Designing a minibinder against a Trichococcus plasmid stabilisation system protein

The target is a plasmid stabilisation system protein from Trichococcus.

Target sequence: MDKLQYVMDLMHRDFGCSKNSADYATESILLFRNELDRNLLPDFFDEINLEKEVLVHYYAVDEYIVYIITDATNSEWKLLGVLKDNKLTFHKAFV

Starting binder sequence: GSEPYSPLDYVKARIAFKRLLKKYLRKVRDGDDDGLEEILEELERIYERIEEMYRQIMEQRRQ

A model of the two together, with the target as the first chain:
Amino acid sequence: MDKLQYVMDLMHRDFGCSKNSADYATESILLFRNELDRNLLPDFFDEINLEKEVLVHYYAVDEYIVYIITDATNSEWKLLGVLKDNKLTFHKAFV
Amino acid sequence: GSEPYSPLDYVKARIAFKRLLKKYLRKVRDGDDDGLEEILEELERIYERIEEMYRQIMEQRRQ
């Protein structure tokens, strides 16, 4: 399943958001692990086995920003978070 | 600004630019002139912020 479809399904099922792919704005960025904002990550983030660089994928719809963190090669999904008003409201680990 | 920018701030600005540009293009397509000049001015302001944030991120990485 691709990441946008996964996010759309999650947002529909768990957040009541029935927007289409055209209503999502997406970005991604390669970051050093130490550039991640700890306030937007779950407390167990330090237990996730990540390399020095990660790829962060962002999906913006309505008042939400969803992020998915993968390894730098986009091969393994590590963590999903849902942000509302710059606060983490949901998270899921894939490891 | 003199405040440090986070990578999330940069991504949010890029998203805001894309959303506002889409709004502009829809209004042009529909022949709705209302507020177009204001939208263009805001697009320019967001773009300048994006460039500043990119420069700061790249400078931080070179340290």
């Amino acid at each position: 399943m691709d990441k946008l479809q996964y996010v759309m399904d999650l947002m529909h099922r768990d957040f009541g958001c029935s927007k289409n792919s055209a209503d999502y704005a997406t970005e991604s960025i390669l970051l050093f692990r130490n550039e991640l904002d700890r306030n937007l990550l779950p407390d167990f983030f330090d237990e996730i086995n990540l390399e020095k660089e990660v790829l962060v994928h962002y999906y913006a719809v309505d008042e939400y920003i969803v992020y998915i963190i993968t390894d730098a090669t986009n091969s393994e999904w590590k963590l999903l978070g849902v942000l509302k008003d710059n606060k983490l409201t949901f998270h899921k680990a894939f490891v | 600004g003199s405040e440090p920018y986070s990578p999330l701030d940069y991504v949010k600005a890029r998203i805001a630019f894309k959303r506002l540009l889409k709004k502009y293009l829809r209004k042009v397509r529909d022949g709705d002139d209302d507020g177009l000049e204001e939208i263009l001015e805001e697009l320019e302001r967001i773009y300048e912020r994006i460039e500043e944030m990119y420069r700061q991120i790249m400078e931080q990485r070179r340290q």

Every structure and outcome here is a computed prediction, not a laboratory measurement.

1. The starting design is the first reference, and its P7, in helix 1, rests against target L31. How does the P7V swap fare? It is predicted to bind better and becomes the reference. V7 still touches L31, while binder L8 trades target Y58 for L83 and binder R19 picks up target A25. The benefit may come from a small resettling of the helix, since position 7 gains no new partner.

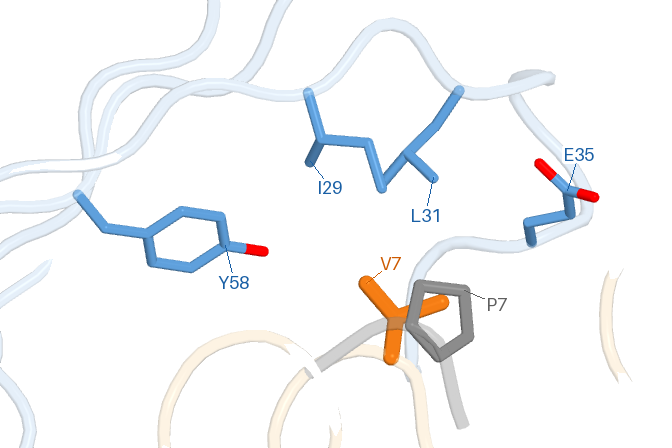
P7V beside target I29, L31, E35 and Y58, with the old side chain gray, the new one orange and target residues blue. The close-ups each come from a single predicted structure, whose polar contacts are dashed; the discussion ignores those that don't recur across predictions.

2. Binder L21, in helix 1, has no lasting contact with the target. Should L21F be avoided? Not necessarily: predicted binding is about the same, and the reference stays. The phenylalanine finds no partner either, so its larger nonpolar surface probably goes unused.

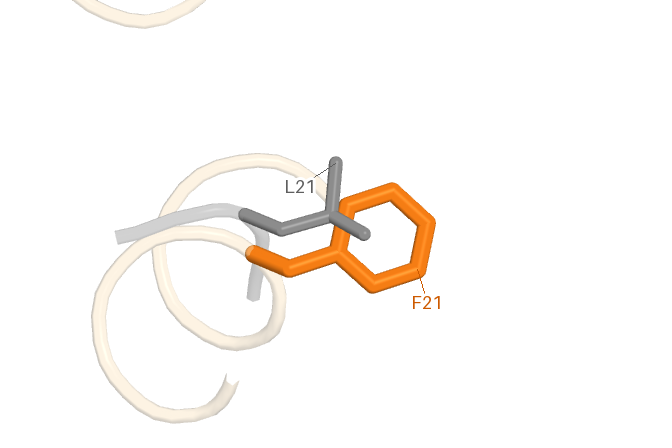
L21F, with no target residue near enough to draw.

3. Binder K18, in helix 1, hydrogen bonds to the backbone of target T26 and lies against target E27, forming a salt bridge with it. Does K18R bind more or less avidly than the reference? Less avidly, by prediction, so K18 stays. Arginine keeps the hydrogen bond and salt bridge but loses the packing against E27. Positive charge alone seems insufficient here, and lysine's slimmer tip may fit better.

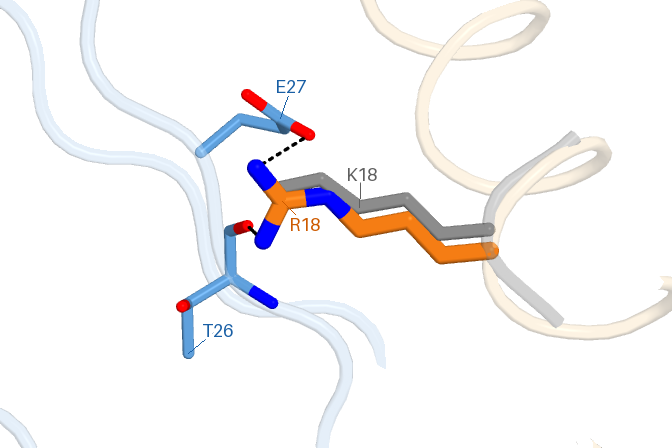
K18R beside target T26 and E27.

4. In helix 1, binder K12 touches target I65 and hydrogen bonds to target N86, while binder K18 engages target T26 and E27. How does K12S/K18H fare? It is predicted to fare far worse, and neither swap is kept. The binder can no longer be placed reliably on the target. Serine is much shorter than lysine, and histidine is shorter and mostly uncharged, so lost reach and charge are plausible causes. The trial cannot divide the blame.

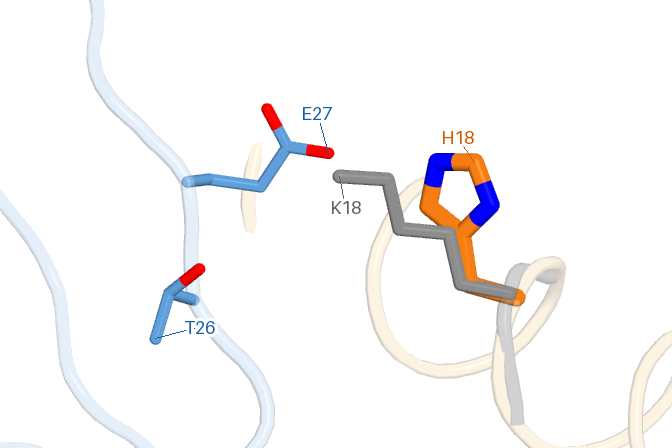
K18H beside target T26 and E27, with the variant laid onto the reference pose.

5. Binder R61, in helix 2, hydrogen bonds to the backbone of target L30, leans on target F32 and forms a salt bridge with target E35. Should R61V be avoided? Yes: predicted binding drops sharply, and R61 stays. No dependable bound arrangement emerges. A short, nonpolar valine side chain can supply neither the hydrogen bond nor the charge pairing, which probably costs the binder an anchor.

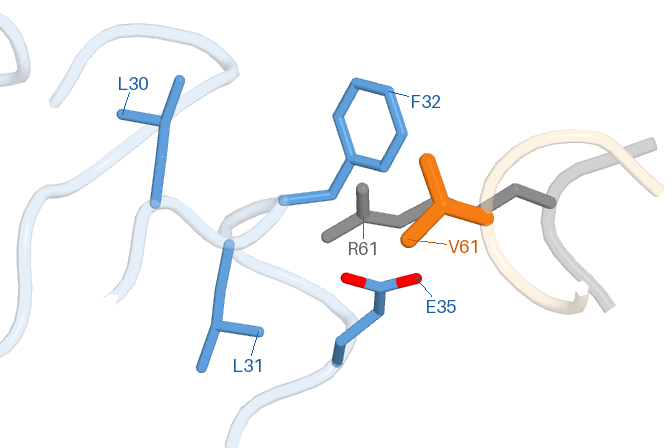
R61V beside target L30, L31, F32 and E35.

6. Binder I15, in helix 1, sits against target A25 and A60, and binder R61 holds target L30, F32 and E35. Does I15N/R61K bind more or less avidly? Far less avidly in the prediction, so the reference stands. The variant's position on the target is uncertain. Asparagine brings a polar amide to a nonpolar patch, while lysine keeps arginine's charge but lacks its flat, hydrogen-bonding head. Either change, or both, could be responsible.

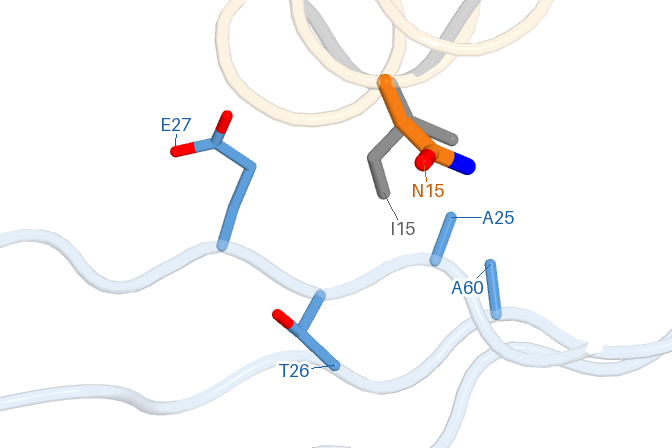
I15N beside target A25, T26, E27 and A60, with the variant laid onto the reference pose.

7. R61G removes altogether the binder side chain that meets target L30, F32 and E35. How does it compare with the reference? Its computed binding is worse, and it is dropped. G61 has no stable partner, but neighbouring binder R62 now reaches target F32 and pairs with E35. This partial replacement, perhaps allowed by glycine's flexibility, may explain why the loss is smaller than with valine.

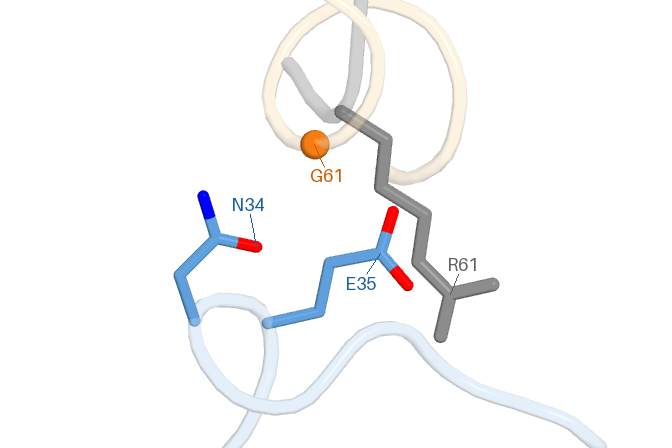
R61G near target N34 and E35, with the old binder laid onto the new pose.

8. Binder L8, in helix 1, touches target L40 and L83. Should L8F be avoided? No: it boosts predicted binding and becomes the reference. F8 keeps those partners and adds target Y58, I65 and N86. Elsewhere, binder R19 gains a hydrogen bond to the backbone of target D62, binder K12 loses its bond to N86, and binder I15 and R19 leave target A25. The aromatic ring probably fills a largely hydrophobic pocket more completely, outweighing those losses.

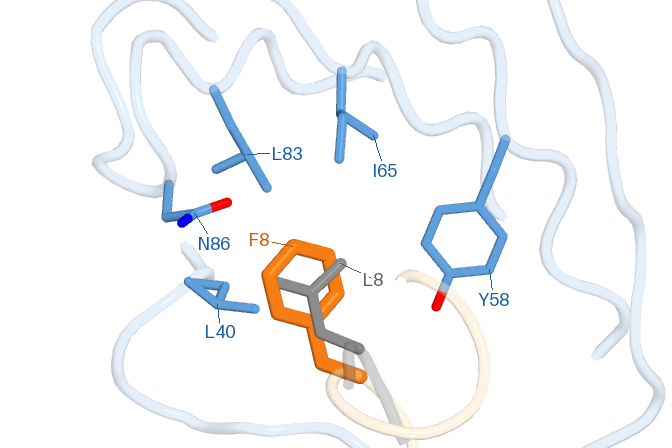
L8F among target L40, Y58, I65, L83 and N86.

9. Binder R14, in helix 1, lies against target E27 and forms a salt bridge with it, while binder R61 still engages target L30, F32 and E35. Does R14E/R61Q bind more or less avidly? It is predicted to bind far less avidly and is discarded. E14 puts a negative charge close to E27, and Q61 loses steady contact, although binder R62 takes over the bonds to L30 and E35. Repulsion and the missing arginine may both contribute, but their shares are unknown.

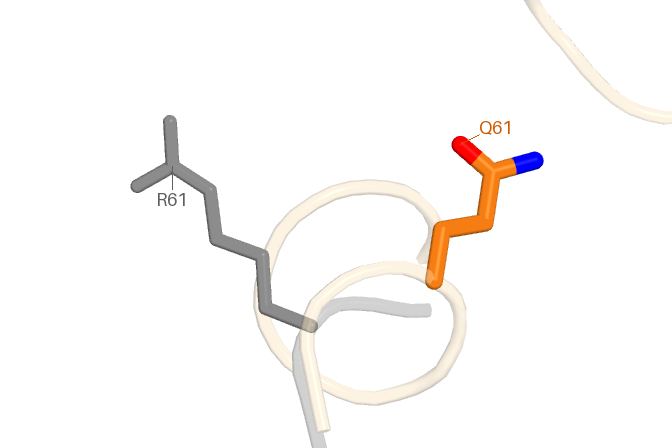
R61Q, with the old binder laid onto the new pose and no target residue near enough to draw.

10. Binder F8 nestles among target L40, Y58, I65, L83 and N86. How does F8Y fare? About equally in predicted binding, so F8 stays. Tyrosine keeps the same partners and adds a hydrogen bond to N86. The ring seems to do the useful work, and the new bond may only repay the cost of taking a polar group out of water.

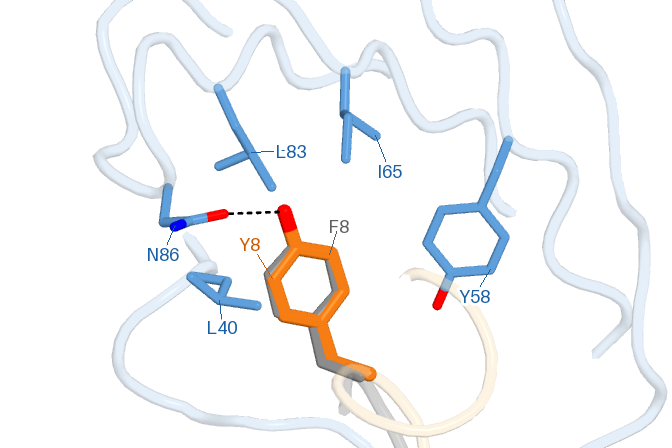
F8Y among target L40, Y58, I65, L83 and N86.

11. In the reference, binder V7 touches target L31 and E35, and binder I15 touches only target A60. Should V7P/I15L be avoided? No: modelled binding improves, and both swaps enter the reference. The restored proline touches just L31, whereas L15 reaches target A25, T26, E27 and A60. Binder V11 also gains target I29, and binder R19 regains A25. Leucine branches farther from the backbone than isoleucine and may lie better along this target strand, but the trial isolates neither swap.

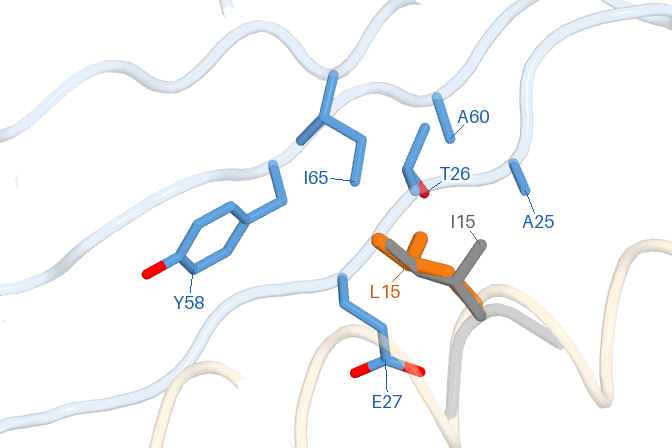
I15L beside target A25, T26, E27, Y58, A60 and I65.

12. Binder S6, in the loop before helix 1, has no regular partner on the target. Does S6T bind more or less avidly? About equally avidly, by prediction, and the reference is unchanged. Threonine also stays out of steady contact, so its extra methyl group probably has nothing to rest against.

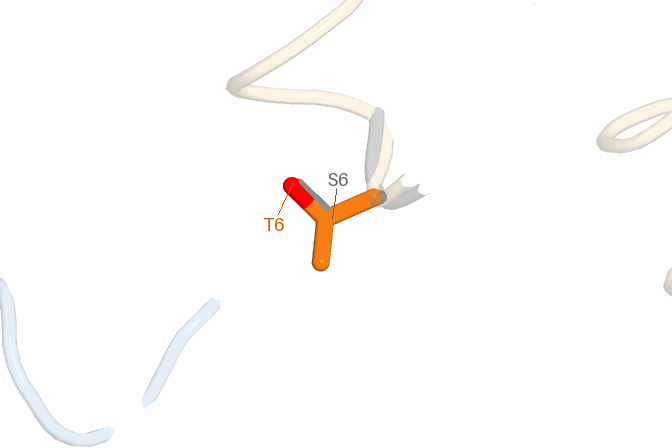
S6T, with no target residue near enough to draw.

13. Neither binder L21 in helix 1 nor binder D34 in a loop consistently meets the target. How does L21F/D34E fare? Its predicted binding is about the same, and neither swap is carried forward. Both new side chains remain off the interface. Each also preserves the old character, nonpolar or acidic, which likely makes the pair easy to tolerate.

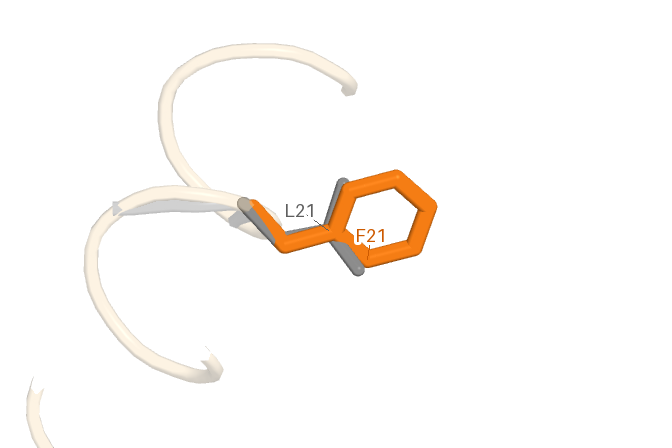
The L21F swap of L21F/D34E, with no target residue near enough to draw.

14. Binder F8 now contacts target L40, Y58, I65 and L83. Should F8I be avoided? Yes: predicted binding falls steeply, and F8 stays. Isoleucine retains only L40. Binder P7 gains target E35 and binder K12 recovers its hydrogen bond to target N86, but these do not make up the loss. Together with the leucine and tyrosine results, this suggests that the pocket rewards the reach and breadth of an aromatic ring.

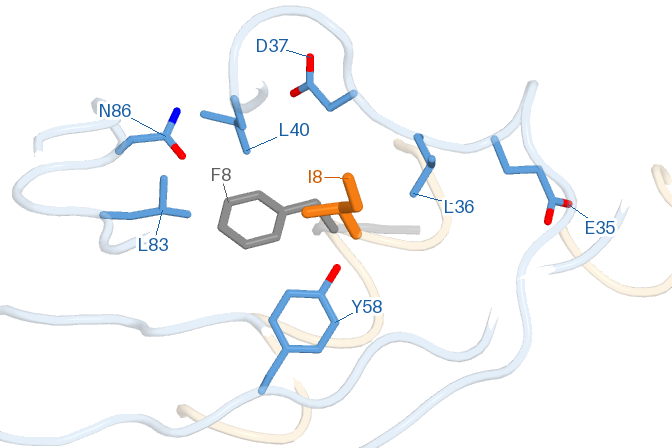
F8I near target E35, L36, D37, L40, Y58, L83 and N86.

15. Binder Q60 sits next to R61 in helix 2 but makes no persistent target contact. Does Q60R bind more or less avidly? The prediction is about equal, so Q60 stays. R60 finds no partner either, suggesting that extra positive charge here adds little unless it reaches the target.

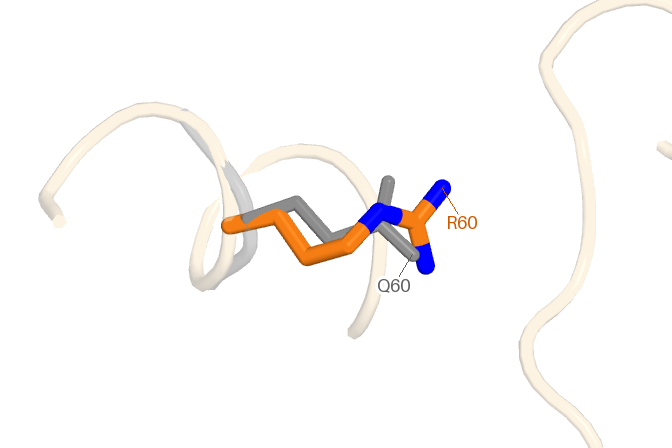
Q60R, with no target residue near enough to draw.

16. Binder L21 still lies off the interface. How does L21F fare on its own against this reference? Computed binding is again about equal, and the swap is not kept. F21 forms no lasting target contact. Binder R61 stops packing against target E35 at no evident cost, perhaps because their salt bridge remains.

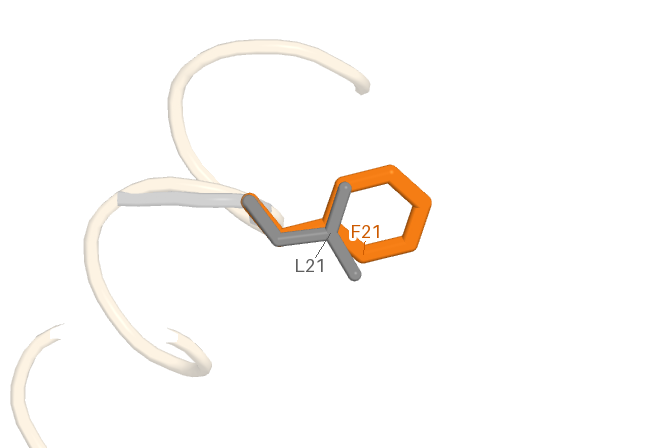
L21F alone, with no target residue near enough to draw.

17. Binder R19, in helix 1, touches target A25 and hydrogen bonds to the backbone of target D62. Should R19W be avoided? Yes: predicted binding drops, and R19 stays. Tryptophan keeps the A25 contact but loses the bond to D62. Its rigid ring probably cannot present a hydrogen bond donor to that target loop as the long, flexible arginine does.

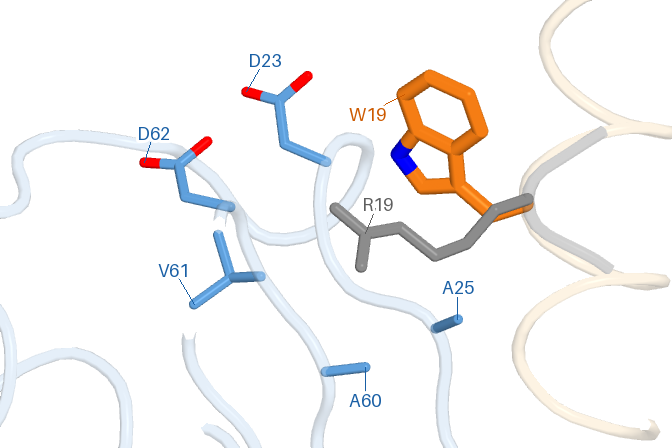
R19W near target D23, A25, A60, V61 and D62.

The best design overall is the reference set in trial 11, which is predicted to bind far better than the start. Because position 7 returns to proline, it differs from the start only by L8F/I15L.

Final binder sequence: GSEPYSPFDYVKARLAFKRLLKKYLRKVRDGDDDGLEEILEELERIYERIEEMYRQIMEQRRQ

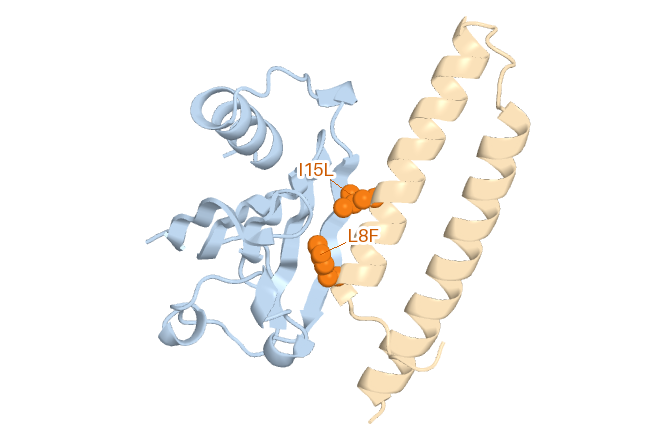
The final complex, with the target pale blue, the binder pale orange and the side chains changed by L8F/I15L as orange spheres.

Against this target, the predictions favor a nonpolar face on binder helix 1. The clearest preference is for phenylalanine or tyrosine at position 8, in the pocket of target L40, Y58, I65 and L83. Leucine at position 15 suits the patch around target A25 and A60, although it is tested only alongside another swap. Binder P7, Y10 and V11 extend this face over target L31, I29 and Y58. Valine also serves at position 7, while positions 10 and 11 are never varied.

Around that face, the predictions favor long, positively charged side chains. Binder R14 and K18 pair with target E27, with lysine preferred to arginine at 18. Binder R19 bonds to the backbone of target D62, and binder R61 anchors helix 2 at target L30, F32 and E35. Binder K12 touches target I65 and binder K22 bonds to the backbone of target A22 and Y24, though neither is tested alone.

The predictions argue against isoleucine at position 8, tryptophan at 19, and valine or glycine at 61. Paired swaps also cast doubt on shortening the lysines at 12 and 18, an acid at 14, a polar residue at 15, and lysine or glutamine at 61. The swaps tried at binder positions 6, 21, 34 and 60 make no steady target contact and leave predicted binding about where it is.